# Shaping a minibinder against a bacterial cupin

Our target was a bacterial protein containing a cupin domain. Its binding site was built largely from strands rich in hydrophobic side chains, bordered by polar and charged residues in loops and short helices.

Target sequence: MSTEFSKGKVAIVGQSEDLNWFNTLPGEQMAIRVHSRDVGGAFTIIEVRVPPFIGPPLHYHEEREEIFEVLEGRFRFHCAGEEFEVTPGRSVVVPRNSVHGWVNLGPEAARLLFTFVSLINHSKQMKR

We began with a helical minibinder of 63 residues.

Starting sequence: MEEKLERLGEIYRSLLKNPQYPVDPEEVASLFRKLMTSDDDEIMLKAIDDTIVINNALKKQNQ

In silico complex, binder last:
């Protein structure tokens, strides 16, 4: 036996099966793979099932990057006036202050991972 | 955004008081969709948490 073998904290393993899916738009579902509360507020990872031709309206965030990874299907991303297609195996980092959005190009439902970095807590919010 | 978060919170709190509180799922989805485009991280996280509770409650209502 070796207790040194078990030193440290256990890994946090993000879920990939038996996810708790909830509806967010007609036909769109999300499920949490890693919740920020489980990682000290550092980030959240969400899997999104996206019906054909659906995506969020254009928006931006002042103080964070967002990471998207396409798992299945084809998406068109818009970022800062440029558009490009993303397919499985590709990651997209959307910089802060960049107007962005994405849409499932169809014709089938698609899947992506959506990761955003969460600030530690609101006691230190950036300002206006 | 705060108005939408407050409405979502009202639904969440109503379900805590009465698990059979009638909820329009399309309203919840619409609120969530708008809140997920917020530039305020705390709004997005709260919307996620509240929406999860609401959807779990709705699943129980249908069983």
């Amino acid at each position: 036996m070796s207790t040194e073998f078990s030193k440290g904290k256990v890994a946090i393993v993000g879920q990939s099966e038996d996810l708790n899916w909830f509806n967010t738009l007609p036909g769109e579902q999300m499920a949490i793979r890693v919740h920020s509360r489980d990682v000290g507020g550092a980030f959240t990872i969400i899997e999104v099932r996206v019906p054909p031709f659906i995506g969020p309206p254009l928006h931006y965030h002042e103080e964070r990057e967002e990471i998207f990874e396409v798992l299945e299907g084809r998406f068109r991303f818009h970022c800062a006036g440029e558009e490009f297609e993303v397919t499985p195996g590709r990651s997209v980092v959307v910089p802060r202050n960049s107007v962005h959005g994405w849409v499932n190009l169809g014709p089938e439902a698609a899947r992506l991972l959506f990761t955003f970095v969460s600030l530690i807590n609101h006691s230190k919010q950036m300002k206006r | 955004m705060e108005e939408k978060l407050e409405r979502l919170g009202e639904i969440y709190r109503s379900l805590l008081k009465n698990p059979q509180y009638p909820v329009d799922p399309e309203e919840v989805a619409s609120l969530f969709r708008k809140l997920m485009t917020s530039d305020d991280d705390e709004i997005m996280l709260k919307a996620i948490d509240d929406t999860i509770v609401i959807n779990n409650a709705l699943k129980k209502q249908n069983q």

Every structure and binding outcome here was computed, and none was measured. In each round, a script changed the running best binder, and we compared the variant with it.

## Along the second and third helices

Round 1 made the change Asp41→Thr, and computed binding went up. Near the start of the binder's third helix, aspartate had formed a salt bridge with target Arg64 and a hydrogen bond to the backbone of target Leu119. Threonine gave those up and rested against the target's Arg64 and Ser118, so a compact, neutral side chain apparently suited this spot. We kept it.

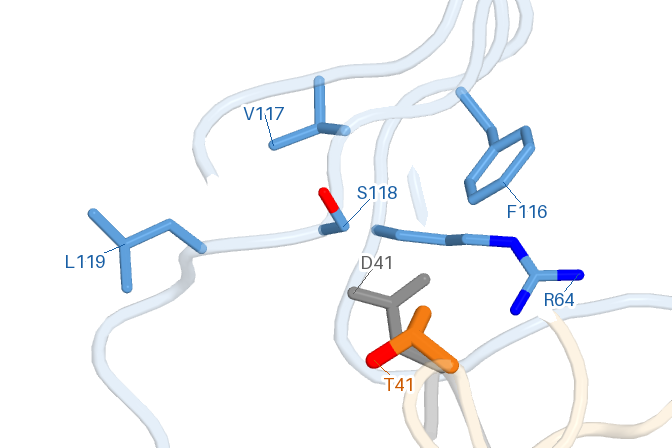
Asp41→Thr beside Arg64, Ser118 and Leu119, with the old side chain gray, the new one orange and target residues blue. In every panel, a dashed line is a polar contact in that particular model; the text follows the consensus of the predictions, so the two can differ.

Round 2 combined Ala29→Glu, Arg33→Gln and Ile52→Ala, and was predicted to impair binding. The variant could not be placed reliably. Arg33, in the second helix, had paired with target Glu28, while Ile52 had covered target Phe22. Losing either could have mattered, but the changes could not be separated. We discarded them.

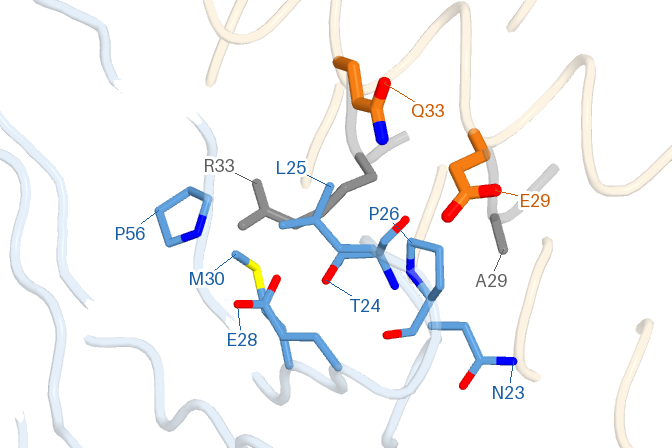
Arg33→Gln and Ala29→Glu near target Thr24, Leu25 and Glu28.

With Asn55→Asp in round 3, the binder was predicted to bind more tightly. Asparagine, late in the third helix, had leaned on target Phe22. Aspartate kept that contact and hydrogen-bonded to both the backbone and side chain of target Asn23, plausibly because a carboxylate is a good acceptor. This became the running best.

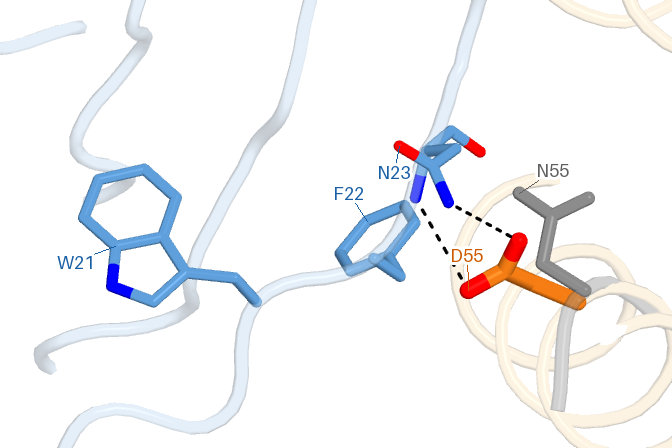
Asn55→Asp beside target Phe22 and Asn23, with the old binder laid onto the new pose.

Round 4 brought Glu2→Arg, Glu42→Arg and Leu45→Lys. Computed binding fell sharply, leaving no dependable pose, and we dropped the set. Neither glutamate had held steady contact with the target, but Leu45 had lain against target Phe116. Charge on that hydrophobic surface was a suspect, though not an isolated one.

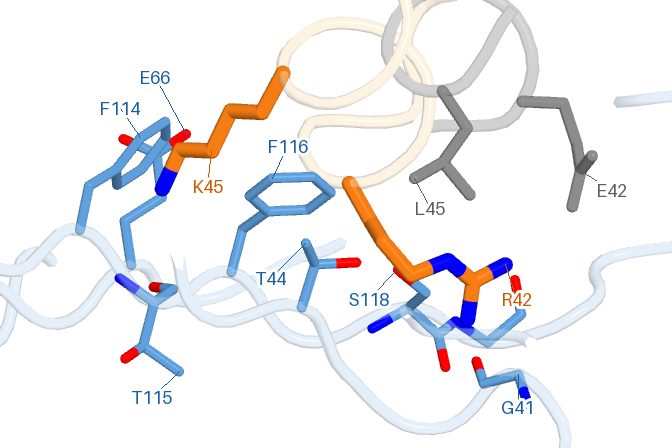
Leu45→Lys and Glu42→Arg near target Thr44 and Phe116, laid onto the earlier pose.

Ala29→Ile, Phe32→Leu and Asp39→Tyr, in round 5, made the binder far less likely to bind, by the model. Phe32 had spanned the target's Phe22, Thr24 and Met30, and loop residue Asp39 had bonded to the backbone of target Glu62. Without a trustworthy new pose, we could single out no cause. None was kept.

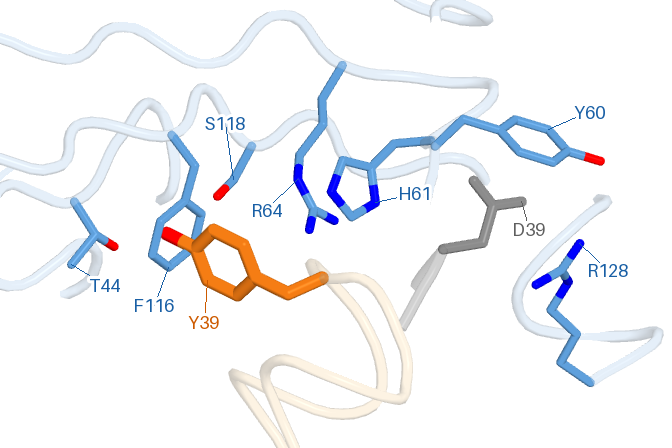
Asp39→Tyr near target Tyr60, His61 and Arg64, laid onto the earlier pose.

## Around the target's Phe116 and Phe22

Round 6 paired Leu45→His with Thr51→Ile and was predicted to impair binding severely. The original residues had touched target Phe116 and Phe22, respectively, and the new arrangement was uncertain. As in round 4, a more polar residue had replaced Leu45, again alongside other alterations. The running best stood.

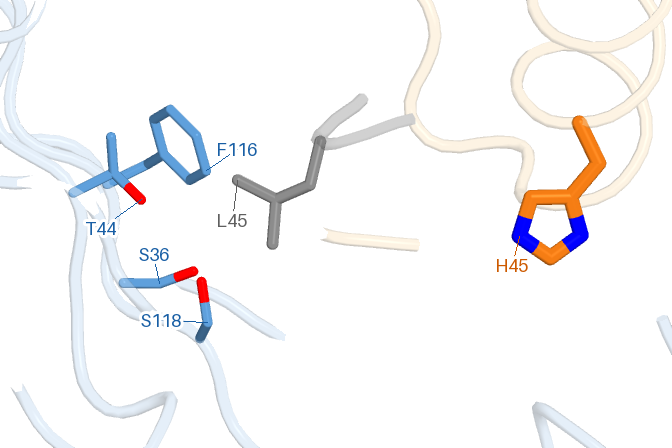
Leu45→His near target Thr44 and Phe116, laid onto the earlier pose.

In round 7, Ile52→Glu sent computed binding steeply down. A hydrophobic side chain against target Phe22 had become a charged one, and the model found no convincing way to seat this binder. We set it aside.

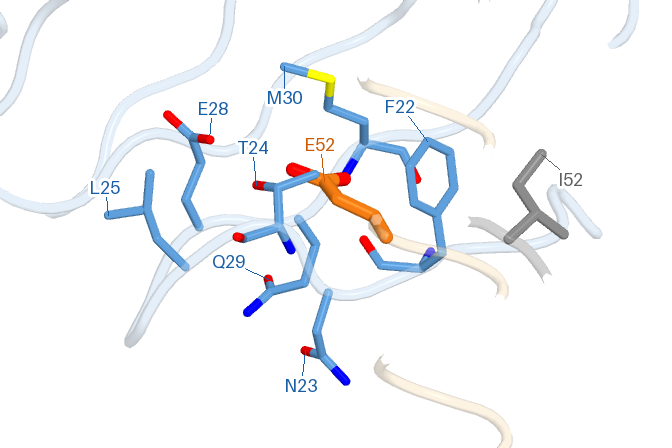
Ile52→Glu with target Phe22, Asn23 and Thr24, laid onto the earlier pose.

Round 8 tried Val28→Lys together with Ile52→Glu, and the pair was predicted to improve binding. Glu52 preserved isoleucine's contact with target Phe22 and added a hydrogen bond to target Asn20. Binder Ile48 also reached that phenylalanine, while binder Phe32 shifted toward target Leu25.

Only Lys28 distinguished this variant from the previous one, yet neither valine nor lysine there steadily touched the target. The contacts did not explain the reversal, but evidently glutamate's effect depended on its context. Both changes went forward.

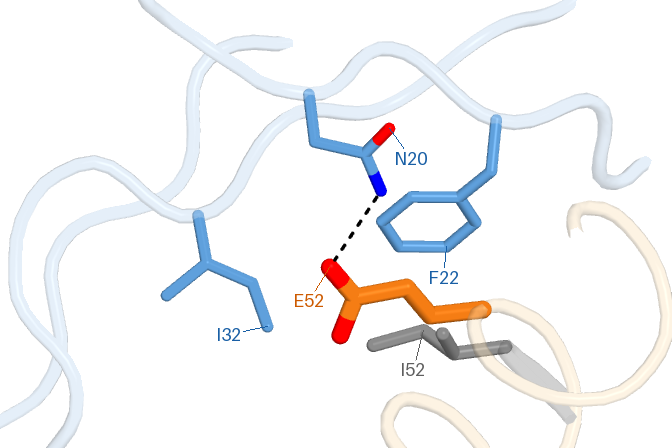
Ile52→Glu beside target Asn20, Phe22 and Ile32.

## The connecting loop and the third helix

After Ser38→Tyr in round 9, the binder was predicted to bind much more weakly, with no reliable pose. Serine, in the loop between the second and third helices, had made backbone hydrogen bonds with the target's His61 and Arg64. A bulky ring may have prevented that close approach, so serine stayed.

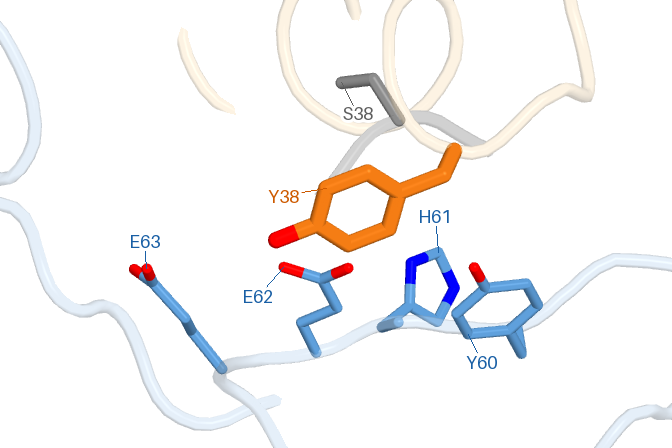
Ser38→Tyr near target Tyr60, His61 and Glu62.

Round 10 was the reversion Asp55→Asn, and computed binding went down. Asparagine still bonded to the backbone of target Asn23, but lost the bond to its side chain and the contact with target Phe22. Binder Lys59 also released the backbone of target Trp21. This agreed with round 3, and we retained aspartate.

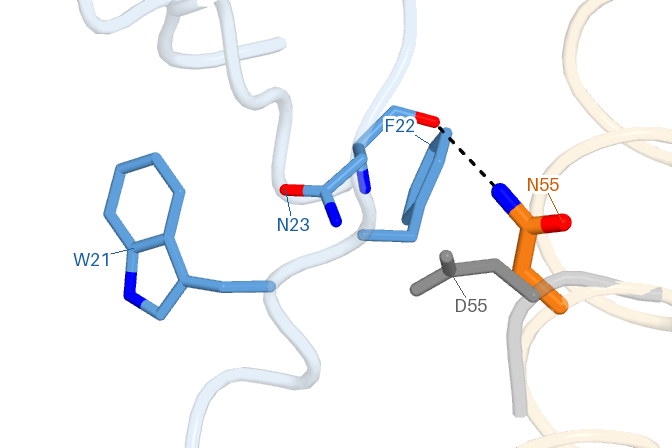
Asp55→Asn beside target Trp21, Phe22 and Asn23.

Asp39→Ser, in round 11, made binding more likely, by the model. Aspartate had bonded to the backbone of the target's Glu62 and Glu63, but sat close to Glu62's negative charge. Serine stayed against target His61 and bonded to the backbone of target Tyr60. Relief of repulsion probably helped, and we adopted it.

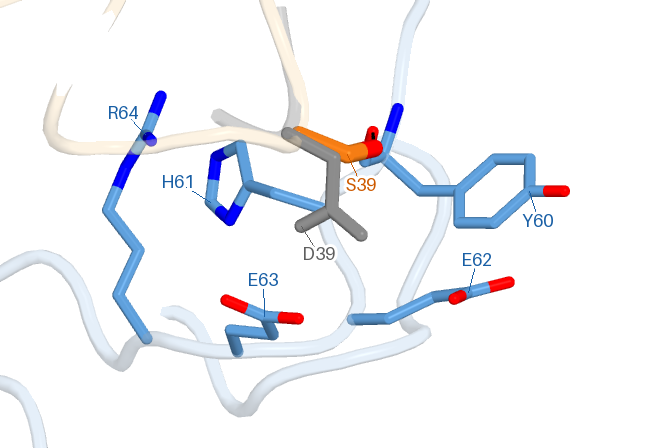
Asp39→Ser beside target Tyr60, His61 and Glu62.

## Across the helical bundle

Round 12 introduced Tyr12→Met, Asp50→Phe and Gln61→Arg, and computed binding rose. None of these positions, in the first and third helices, steadily contacted the target before or after. Elsewhere, binder Ile48 gained target Phe116 and binder Met36 lost target Met30. Any effect was presumably indirect, and all three were carried forward without individual credit.

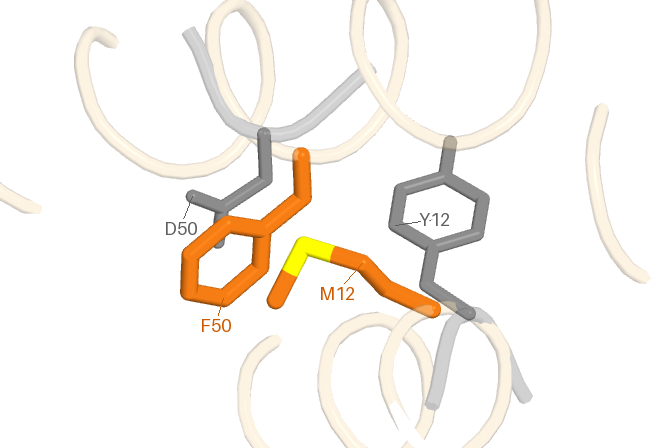
Tyr12→Met and Asp50→Phe, with the old binder laid onto the new pose and no target residue near enough to draw.

For round 13, Met36→Glu, Asp40→Glu and Asp49→Asn were predicted to weaken binding greatly. Met36 had grazed the target's Met30 and Phe114, Asp40 had brushed target Arg64, and Asp49 had hydrogen-bonded to target His35. Charge beside hydrophobic residues or a disturbed histidine bond might have contributed, but the pose was too uncertain to tell. We rejected them.

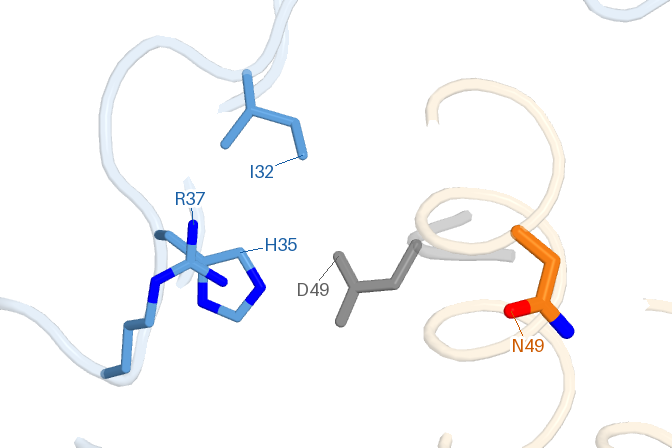
Asp49→Asn near target His35 and Arg37, laid onto the earlier pose.

Round 14 joined Met44→Tyr to Asp55→Gly; computed binding plunged, and the binder had no settled placement. Flexible Met44 had fitted against the target's Arg64, Phe114 and Phe116, where a rigid ring might crowd. Glycine removed the side chain that bonded to target Asn23 and may also have loosened the helix. Neither was kept.

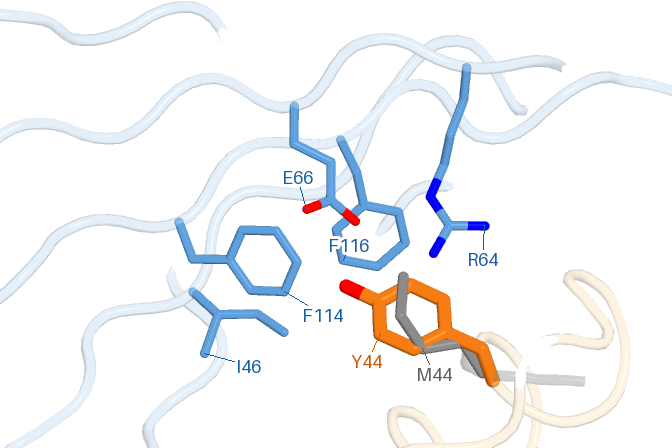
Met44→Tyr near target Arg64, Phe114 and Phe116, laid onto the earlier pose.

## The face of the second helix

Phe32→Met, in round 15, left the binder far less likely to bind, by the model. Phenylalanine had covered the target's Thr24, Leu25 and Met30, whereas methionine met only Phe22. Other contacts rearranged, with binder Ile48 losing the target's Phe22 and Ile46. The broad ring seemed to matter beyond hydrophobicity alone, and it stayed.

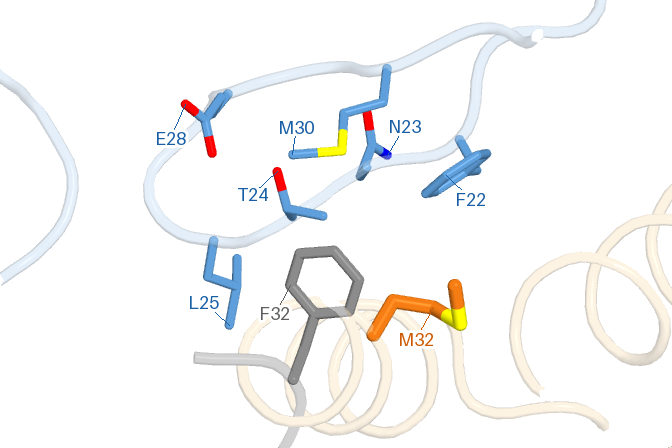
Phe32→Met among target Phe22, Thr24, Leu25 and Met30.

In round 16, Thr37→Asn was predicted to impair binding heavily. Threonine, at the helix's end, had nestled against the target's Pro57 and His59; asparagine kept only the histidine. Binder Ile48 also slipped off target Phe22. Threonine's methyl group perhaps suited the proline better than an amide did, and we kept threonine.

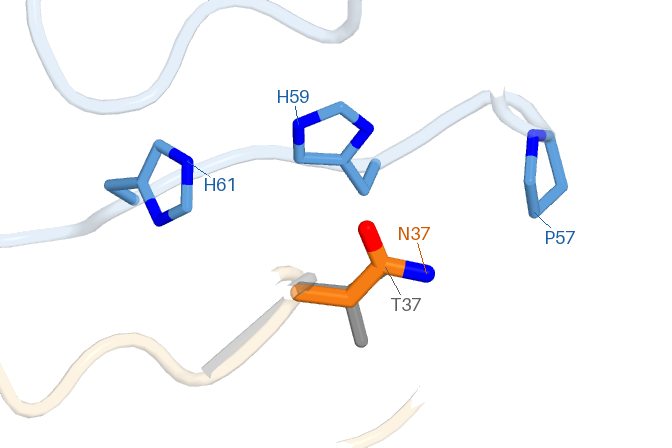
Thr37→Asn beside target Pro57 and His59.

Round 17 tested Ala29→His, and computed binding was essentially unchanged. Alanine had only skimmed the target's Leu25 and Pro26, and histidine lay more fully against them. The added contact brought no clear benefit, so alanine remained.

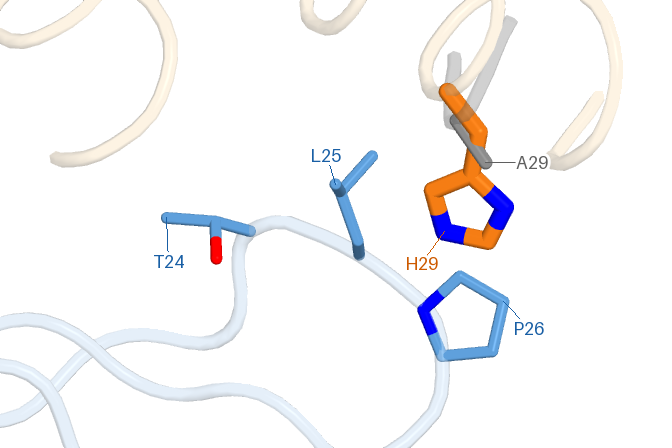
Ala29→His beside target Leu25 and Pro26.

## The whole interface

The overall best was the design from round 12, carrying Tyr12→Met, Val28→Lys, Asp39→Ser, Asp41→Thr, Asp50→Phe, Ile52→Glu, Asn55→Asp and Gln61→Arg. It was predicted to bind far more tightly than the start, with a confidently modelled interface.

Final sequence: MEEKLERLGEIMRSLLKNPQYPVDPEEKASLFRKLMTSSDTEIMLKAIDFTEVIDNALKKRNQ

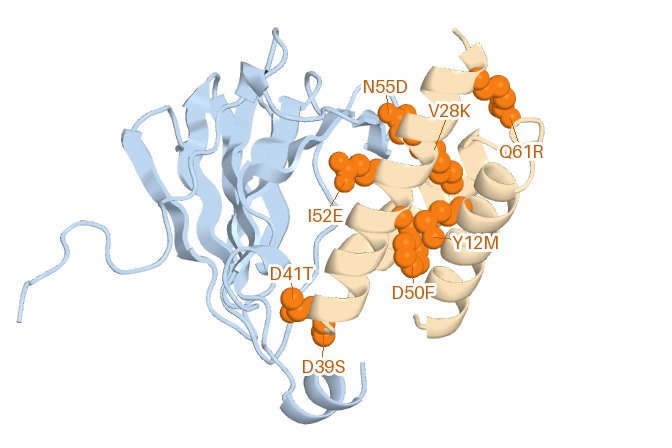
The final complex, with the target pale blue, the binder pale orange and side chains that differ from the start as orange spheres.

So what did this target want? The predictions favored a hydrophobic center: aromatic binder Phe32 over the target's Thr24, Leu25 and Met30, with binder Met44, Leu45 and Ile48 around target Phe116. The case for Phe32 was direct, while the other three rested on contacts or combined changes.

Toward the target's His59 to Arg64 loop, they favored compact, neutral binder residues: Thr37, Ser38, Ser39 and Thr41. Elsewhere on the rim, they favored hydrogen-bond acceptors, with binder Asp55 meeting target Asn23, Asp49 meeting target His35, and Glu52 meeting target Asn20, the last only when accompanied by binder Lys28.

On the binder, the predictions argued against methionine at 32, asparagine at 37, a bulky ring at 38, negative charge at 39 and, more tentatively, polar replacements for Leu45.